# Pairing a minibinder with a FabZ strand edge

How does a small protein grip a surface that mixes exposed backbone, greasy side chains and charge? Backbone groups need aligned hydrogen-bond partners, nonpolar patches need matching shapes, and polar groups need compensation for the water they lose. This site, on a FabZ family 3-hydroxyacyl-ACP dehydratase from Crossiella equi, poses all these problems to a 64-residue minibinder.

Target sequence: MRGRVRLVSATEKDGGGGTAVATMRVAEDEPVFAGHYPNFPIFPGVCLIDAADQSARAVSAERNQVLRAVEKARFLGAVLPGDDLEITLDWTRQDNTWRYSAAVRSPRGEAAKIQLRYTEEPGQ

Starting binder: MTYEEALELALQEMKEILKYLKERGIDLDKLEIYFPYKAESGNRYRTITVDNDDYDDVLKELDQ

All structures and binding outcomes here are computed, and none has been tested by experiment. Each candidate carries substitutions in the binder and is compared with the best design so far.

## The first helix and its neighboring strand

After Leu9Ile and Ile17Val, does the binder hold the target more or less avidly?

Prediction: apparently neither. In the first helix, Ile9 still rests on target Tyr37 and Phe40, though the backbone hydrogen bond to Tyr37 goes. The smaller Val17 trades target Gly45 for Ile49 while keeping Val46 and Phe75. Similar nonpolar coverage may explain the tie, and the starting design stays.

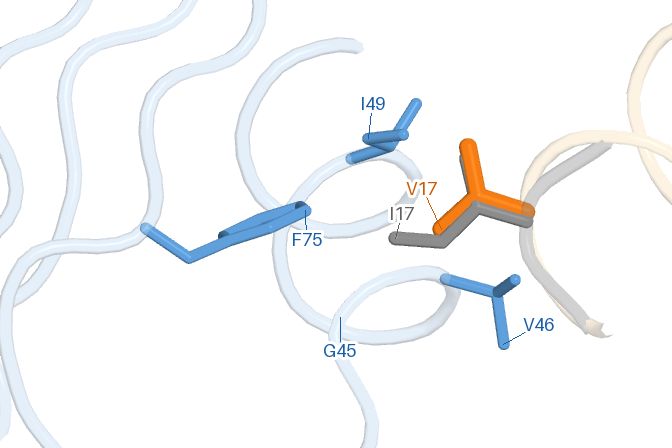
Ile17Val near target Gly45, Val46, Ile49 and Phe75, with the old side chain gray, the new one orange and target residues blue. Throughout, dashed lines are the polar contacts of just the one model drawn; the discussion ignores those that don't recur across predictions.

Is the interaction likely to be reinforced by Gln12Met and Glu32Val?

Prediction: no, likely left as is. Met12 lies against target Tyr37 as glutamine did. On the binder's first strand, Val32 gives up the salt bridge to target Arg74 but retains backbone bonds to Ala73 and Phe75. That bridge seems dispensable in this combination.

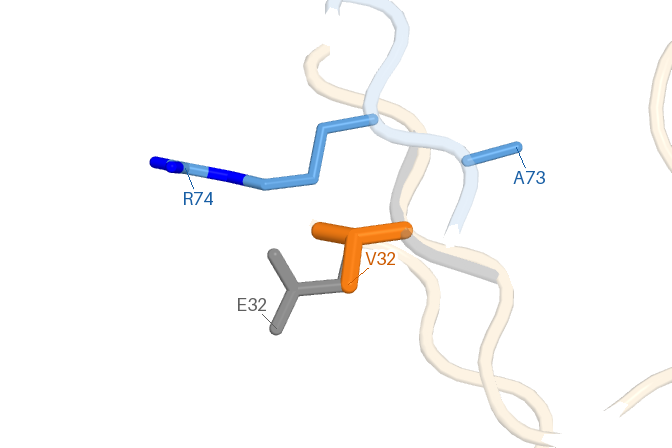
Glu32Val beside target Ala73 and Arg74.

Does the candidate with Met1His, Gln12Phe and Ile33Thr gain or lose affinity?

Prediction: it loses a great deal. His1 still meets target Phe40, and Phe12 adds target His36 to its Tyr37 contact, but binder Glu16 loses its hydrogen bond to His36. The new ring may crowd that polar partnership. Alternatively, polar Thr33, which only grazes target Phe75, may unsettle the binder's strand.

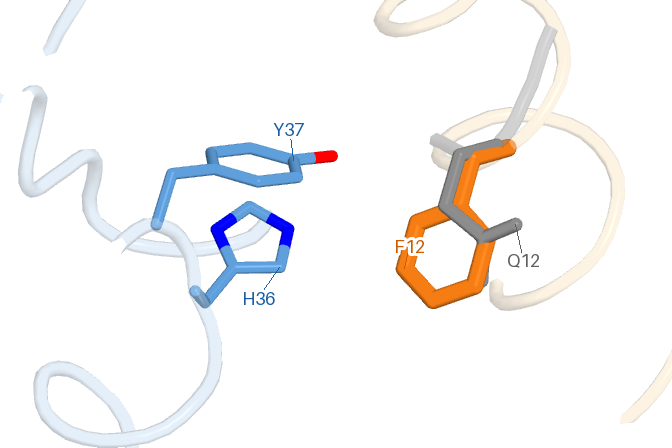
Gln12Phe beside target His36 and Tyr37.

## The loop and the strand edge

Do Leu28Glu and Leu31Arg weaken or strengthen the association?

Prediction: they weaken it severely, leaving no reliable docked arrangement. The loop's Leu28 had covered target Val70, and the strand's Leu31 had covered target Ala73 and Phe75. Burying charges against such nonpolar groups is costly, a plausible cause, though neither substitution can be blamed alone.

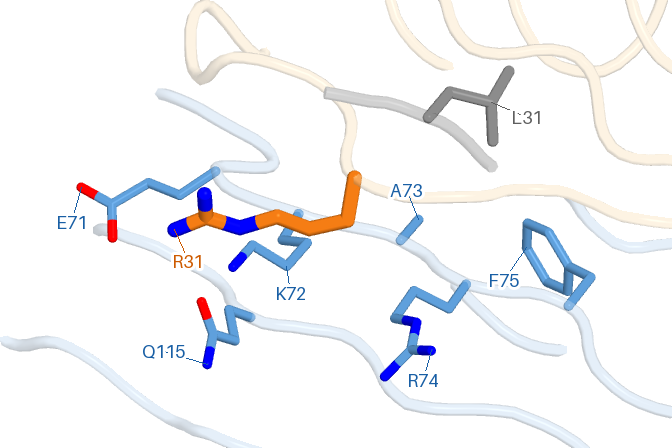
Leu31Arg, with the candidate overlaid on the earlier design's pose, near target Glu71, Lys72, Ala73, Arg74 and Phe75.

How should Glu13Asp, Leu28Trp and Leu31Ala together rank against the best design so far?

Prediction: far below it. The shorter Asp13 still bonds to target His36 but no longer reaches Pro44 or the Gly45 backbone. Trp28 keeps target Val70, whereas Ala31 loses its hold on the target, and binder Lys30 loses its backbone bonds to target Glu71 and Ala73. Both helix and strand appear to loosen.

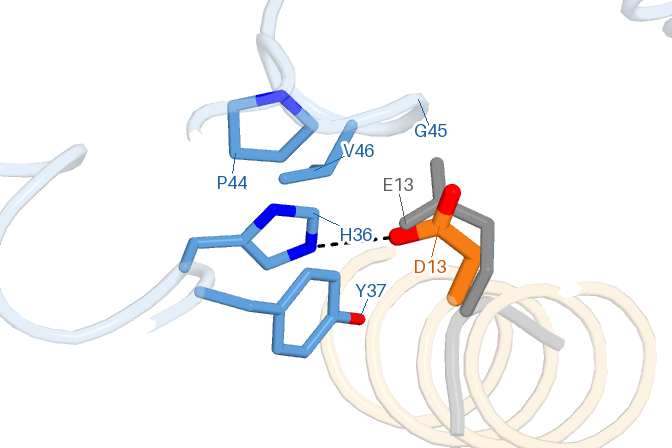
Glu13Asp near target His36, Tyr37, Pro44, Gly45 and Val46.

Is binding diminished by Met1Trp, Asp29Trp and Glu32Asn?

Prediction: yes, greatly. Trp1 keeps target Phe40, and Trp29 removes a like-charge encounter with target Glu71. Asn32 loses the bridge to target Arg74, but so did valine in a candidate that tied. The contacts leave this drop unexplained; bulky tryptophans or asparagine's lower preference for strands could contribute.

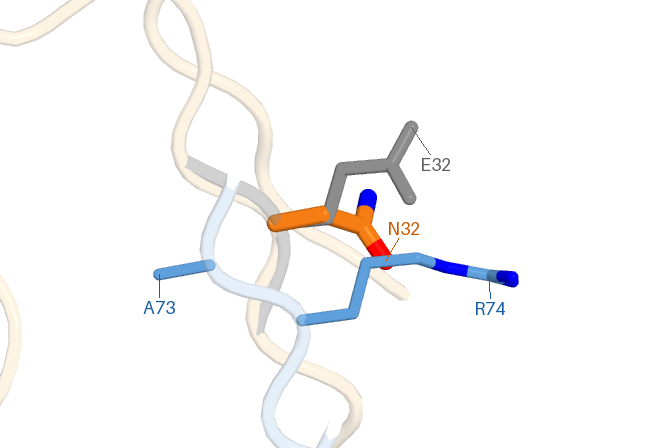
Glu32Asn beside target Ala73 and Arg74.

With Glu13Asn, Glu16Trp and Leu31Phe, is the target bound more or less avidly?

Prediction: much less avidly, it seems. Positions 13 and 16 both surrender hydrogen bonds to target His36, although Trp16 spreads over target Val32, His36, Pro44 and Val46. Phe31 loses target Phe75, and backbone pairing with target Ala73 and Phe75 frays. The added packing, and a new bridge from binder Asp29 to target Arg117, apparently cannot compensate.

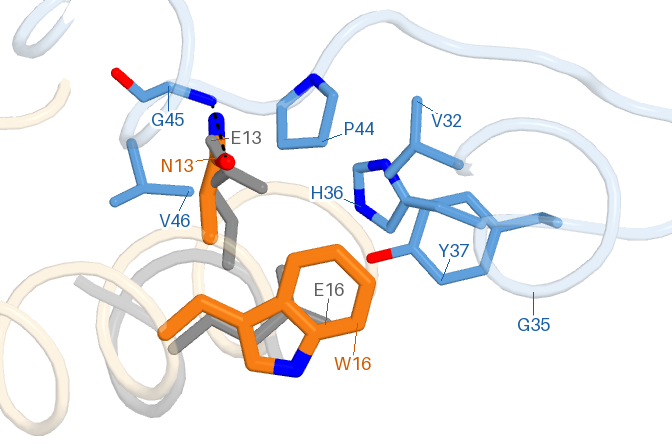
Glu13Asn and Glu16Trp near target Val32, His36, Tyr37, Pro44, Gly45 and Val46.

Are Gln12Thr, Asp27Glu and Lys30Ser likely to reinforce the interaction?

Prediction: yes, likely reinforced. In the loop, Glu27 keeps its backbone bonds to target Arg68 and Val70, and its longer side chain reaches a salt bridge with target Arg117. Ser30 preserves the strand pairing, Thr12 stays on target Tyr37, and binder Glu13 gains a hydrogen bond to that tyrosine. The bridge is an appealing explanation, but no candidate isolates it. All three substitutions carry forward into the new best design so far.

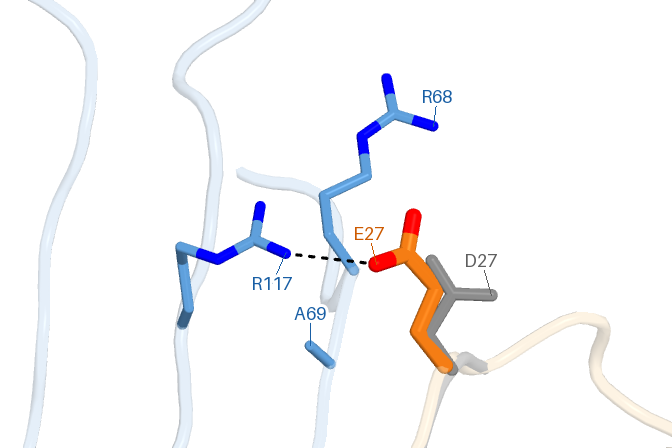
Asp27Glu near target Arg68, Ala69 and Arg117.

## The aromatic loop and the positions behind the interface

Is affinity gained or lost with Leu9Ile, Ile17Val and Ile33Val?

Prediction: it is lost. Ile9 extends from target Tyr37 to Phe40 and Ile42, Val17 again exchanges target Gly45 for Ile49, and binder Glu13 loses its bond to target His36. Val33 still only brushes target Phe75. The first two substitutions tied earlier, so suspicion falls on trimming position 33, although the background has also changed.

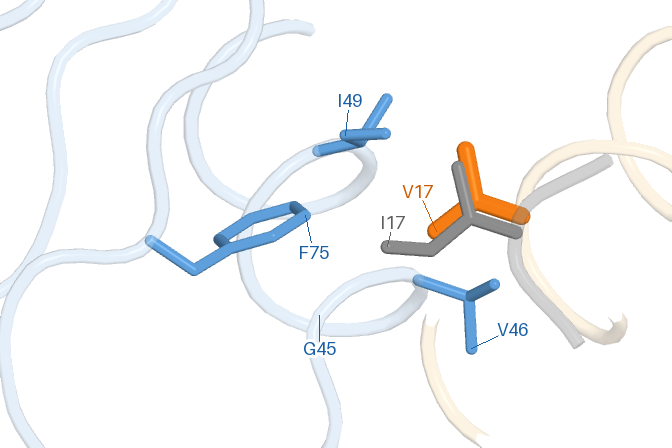
Ile17Val near target Gly45, Val46, Ile49 and Phe75.

Do Ile17Val, Ala39Asp and Glu61Ile strengthen or weaken the association?

Prediction: they do neither. Val17 keeps target Val46 and Phe75 but drops Gly45, while positions 39 and 61 stay clear of the target. Binder Ile33 settles against target Phe75 as Glu13 loses its bond to target Tyr37. Valine at 17 seems tolerable here, without evident benefit.

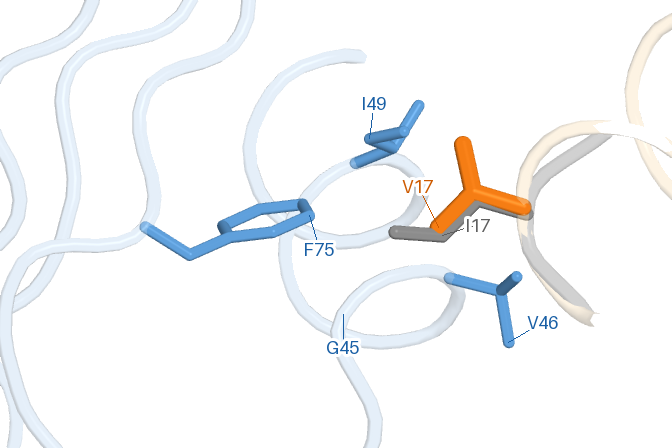
Ile17Val with target Gly45, Val46, Ile49 and Phe75.

Where does the candidate with Leu9Ile and Lys60Glu rank?

Prediction: level with the best design so far, which stays. Ile9 again adds target Phe40 and Ile42, while Glu60, in the second helix, makes no lasting contact. Binder Glu5 now touches target Phe40, Glu13 leans on target Tyr37 and Glu16 on target His36, but Glu13's bond to His36 goes. These gains and losses may cancel.

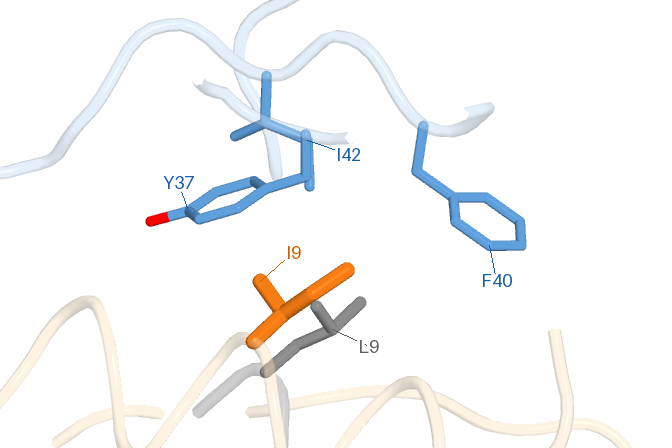
Leu9Ile near target Tyr37, Phe40 and Ile42.

Do Phe35Met, Ile48Leu and Asp51Asn diminish binding?

Prediction: yes, it is diminished. These positions lie in the first strand, second strand and a loop, and none steadily touches the target before or after. Binder Leu9 even gains contact with target Phe40. The interface offers no explanation, so an effect on the binder's own fold is possible.

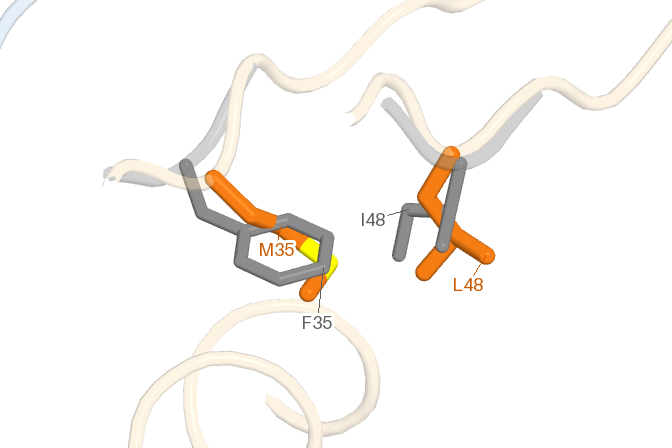
Phe35Met and Ile48Leu, with no target residue near enough to draw.

## The loop, the helix and its polar partners

After Tyr20Phe, Leu28Pro and Ser30Gln, does the binder grip more or less avidly?

Prediction: far less avidly, it seems. Phe20 retains target Val46 and Gln30 retains the backbone pairing. Pro28, however, scarcely reaches target Val70, and binder Leu31 slips off target Phe75. Proline restricts the backbone and may reshape the approach to the strand, though the other substitutions could share the blame.

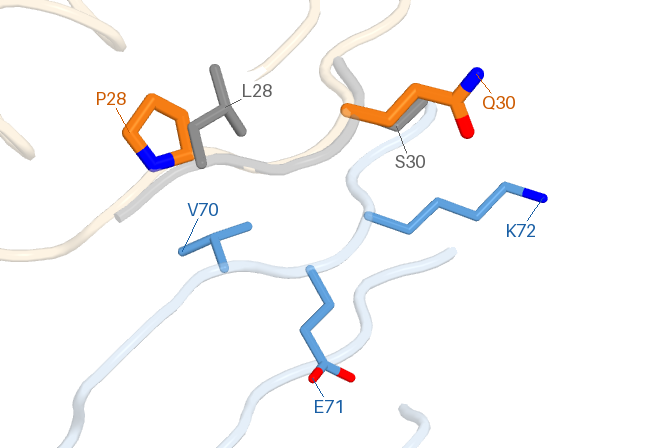
Ser30Gln and Leu28Pro near target Val70, Glu71 and Lys72.

Is the interaction likely to be reinforced by Leu9Ile with Ile48Leu?

Prediction: yes, likely reinforced, and both substitutions join the best design so far. Ile9 covers target Tyr37 and Phe40, while Leu48 stays off the target. Binder Glu5, Glu13 and Glu16 gain the same packing seen with Leu9Ile and Lys60Glu, and Glu13 again releases target His36. Since that candidate only tied, these contacts cannot fully explain the gain. Leu48 may help seat the helix from within, or Glu60 may have masked a benefit.

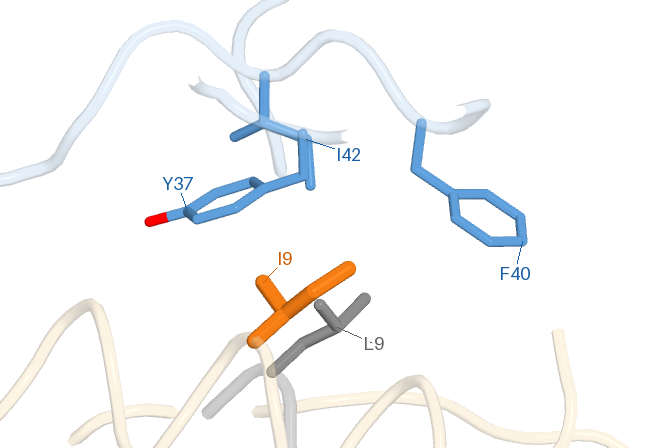
Leu9Ile beside target Tyr37, Phe40 and Ile42.

Does the binder gain or lose affinity with Phe35Met, Arg44Lys and Glu61Ile?

Prediction: neither gain nor loss. All three positions remain away from the target, and the interface contacts are unchanged. Met35 is tolerated in this setting, which suggests it was not solely responsible for the earlier decline. Nothing is carried forward.

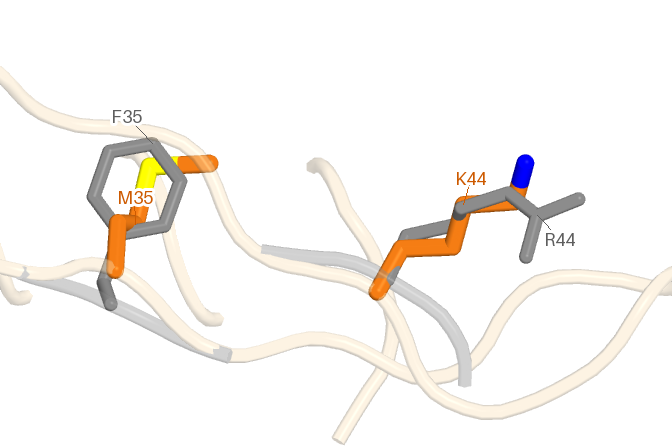
Phe35Met and Arg44Lys, with no target residue within drawing range.

Do Glu13Ile and Glu16Asp weaken or strengthen the association?

Prediction: they weaken it sharply. Ile13 still touches target Tyr37, but cannot hydrogen-bond to it or to the Gly45 backbone, and it leaves Pro44. Asp16 keeps the charge yet loses the bond to target His36, which it now only skims. This region appears to need both reach and hydrogen-bond acceptors.

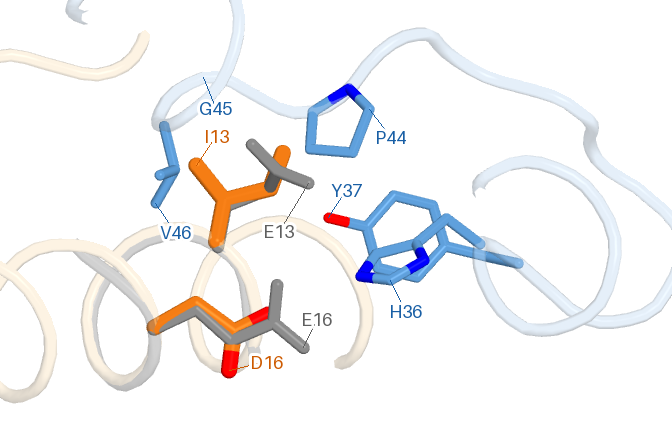
Glu13Ile and Glu16Asp near target His36, Tyr37, Pro44, Gly45 and Val46.

## What this target wants

The best design overall carries Leu9Ile, Gln12Thr, Asp27Glu, Lys30Ser and Ile48Leu. It is predicted to bind far better than the starting design, with a confidently modelled interface.

Final binder: MTYEEALEIALTEMKEILKYLKERGIELDSLEIYFPYKAESGNRYRTLTVDNDDYDDVLKELDQ

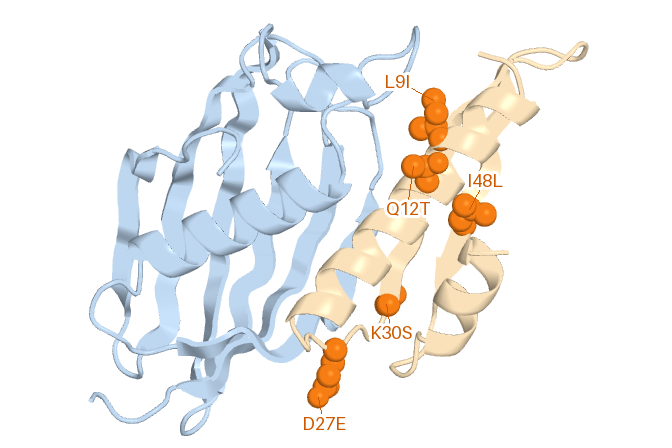
The final complex, with the target pale blue, the binder pale orange and side chains that differ from the start as orange spheres.

The predictions favor a binder whose loop and strand, from Glu27 to Tyr34, pair backbone to backbone with the target edge from Arg68 to Phe75. Leucines at binder positions 28 and 31 cover target Val70, Ala73 and Phe75. Glutamate at 27 reaches target Arg117, while the salt bridge from position 32 seems optional.

Along the helix, they favor an aliphatic residue at 9 against target Tyr37 and Phe40, and isoleucine at 17 against target Val46 and Phe75, with valine sometimes tolerated. Glutamates suit 13 and 16, reaching target Tyr37, the Gly45 backbone and His36. Position 12 accommodates glutamine, methionine or threonine.

Since substitutions came in groups, the warnings are inferences. The predictions argue against charge, proline or marked size changes at the two leucines, and against shortening either helix glutamate or making it nonpolar. Large aromatics added merely for more contact also look unpromising, and even positions away from the target deserve care.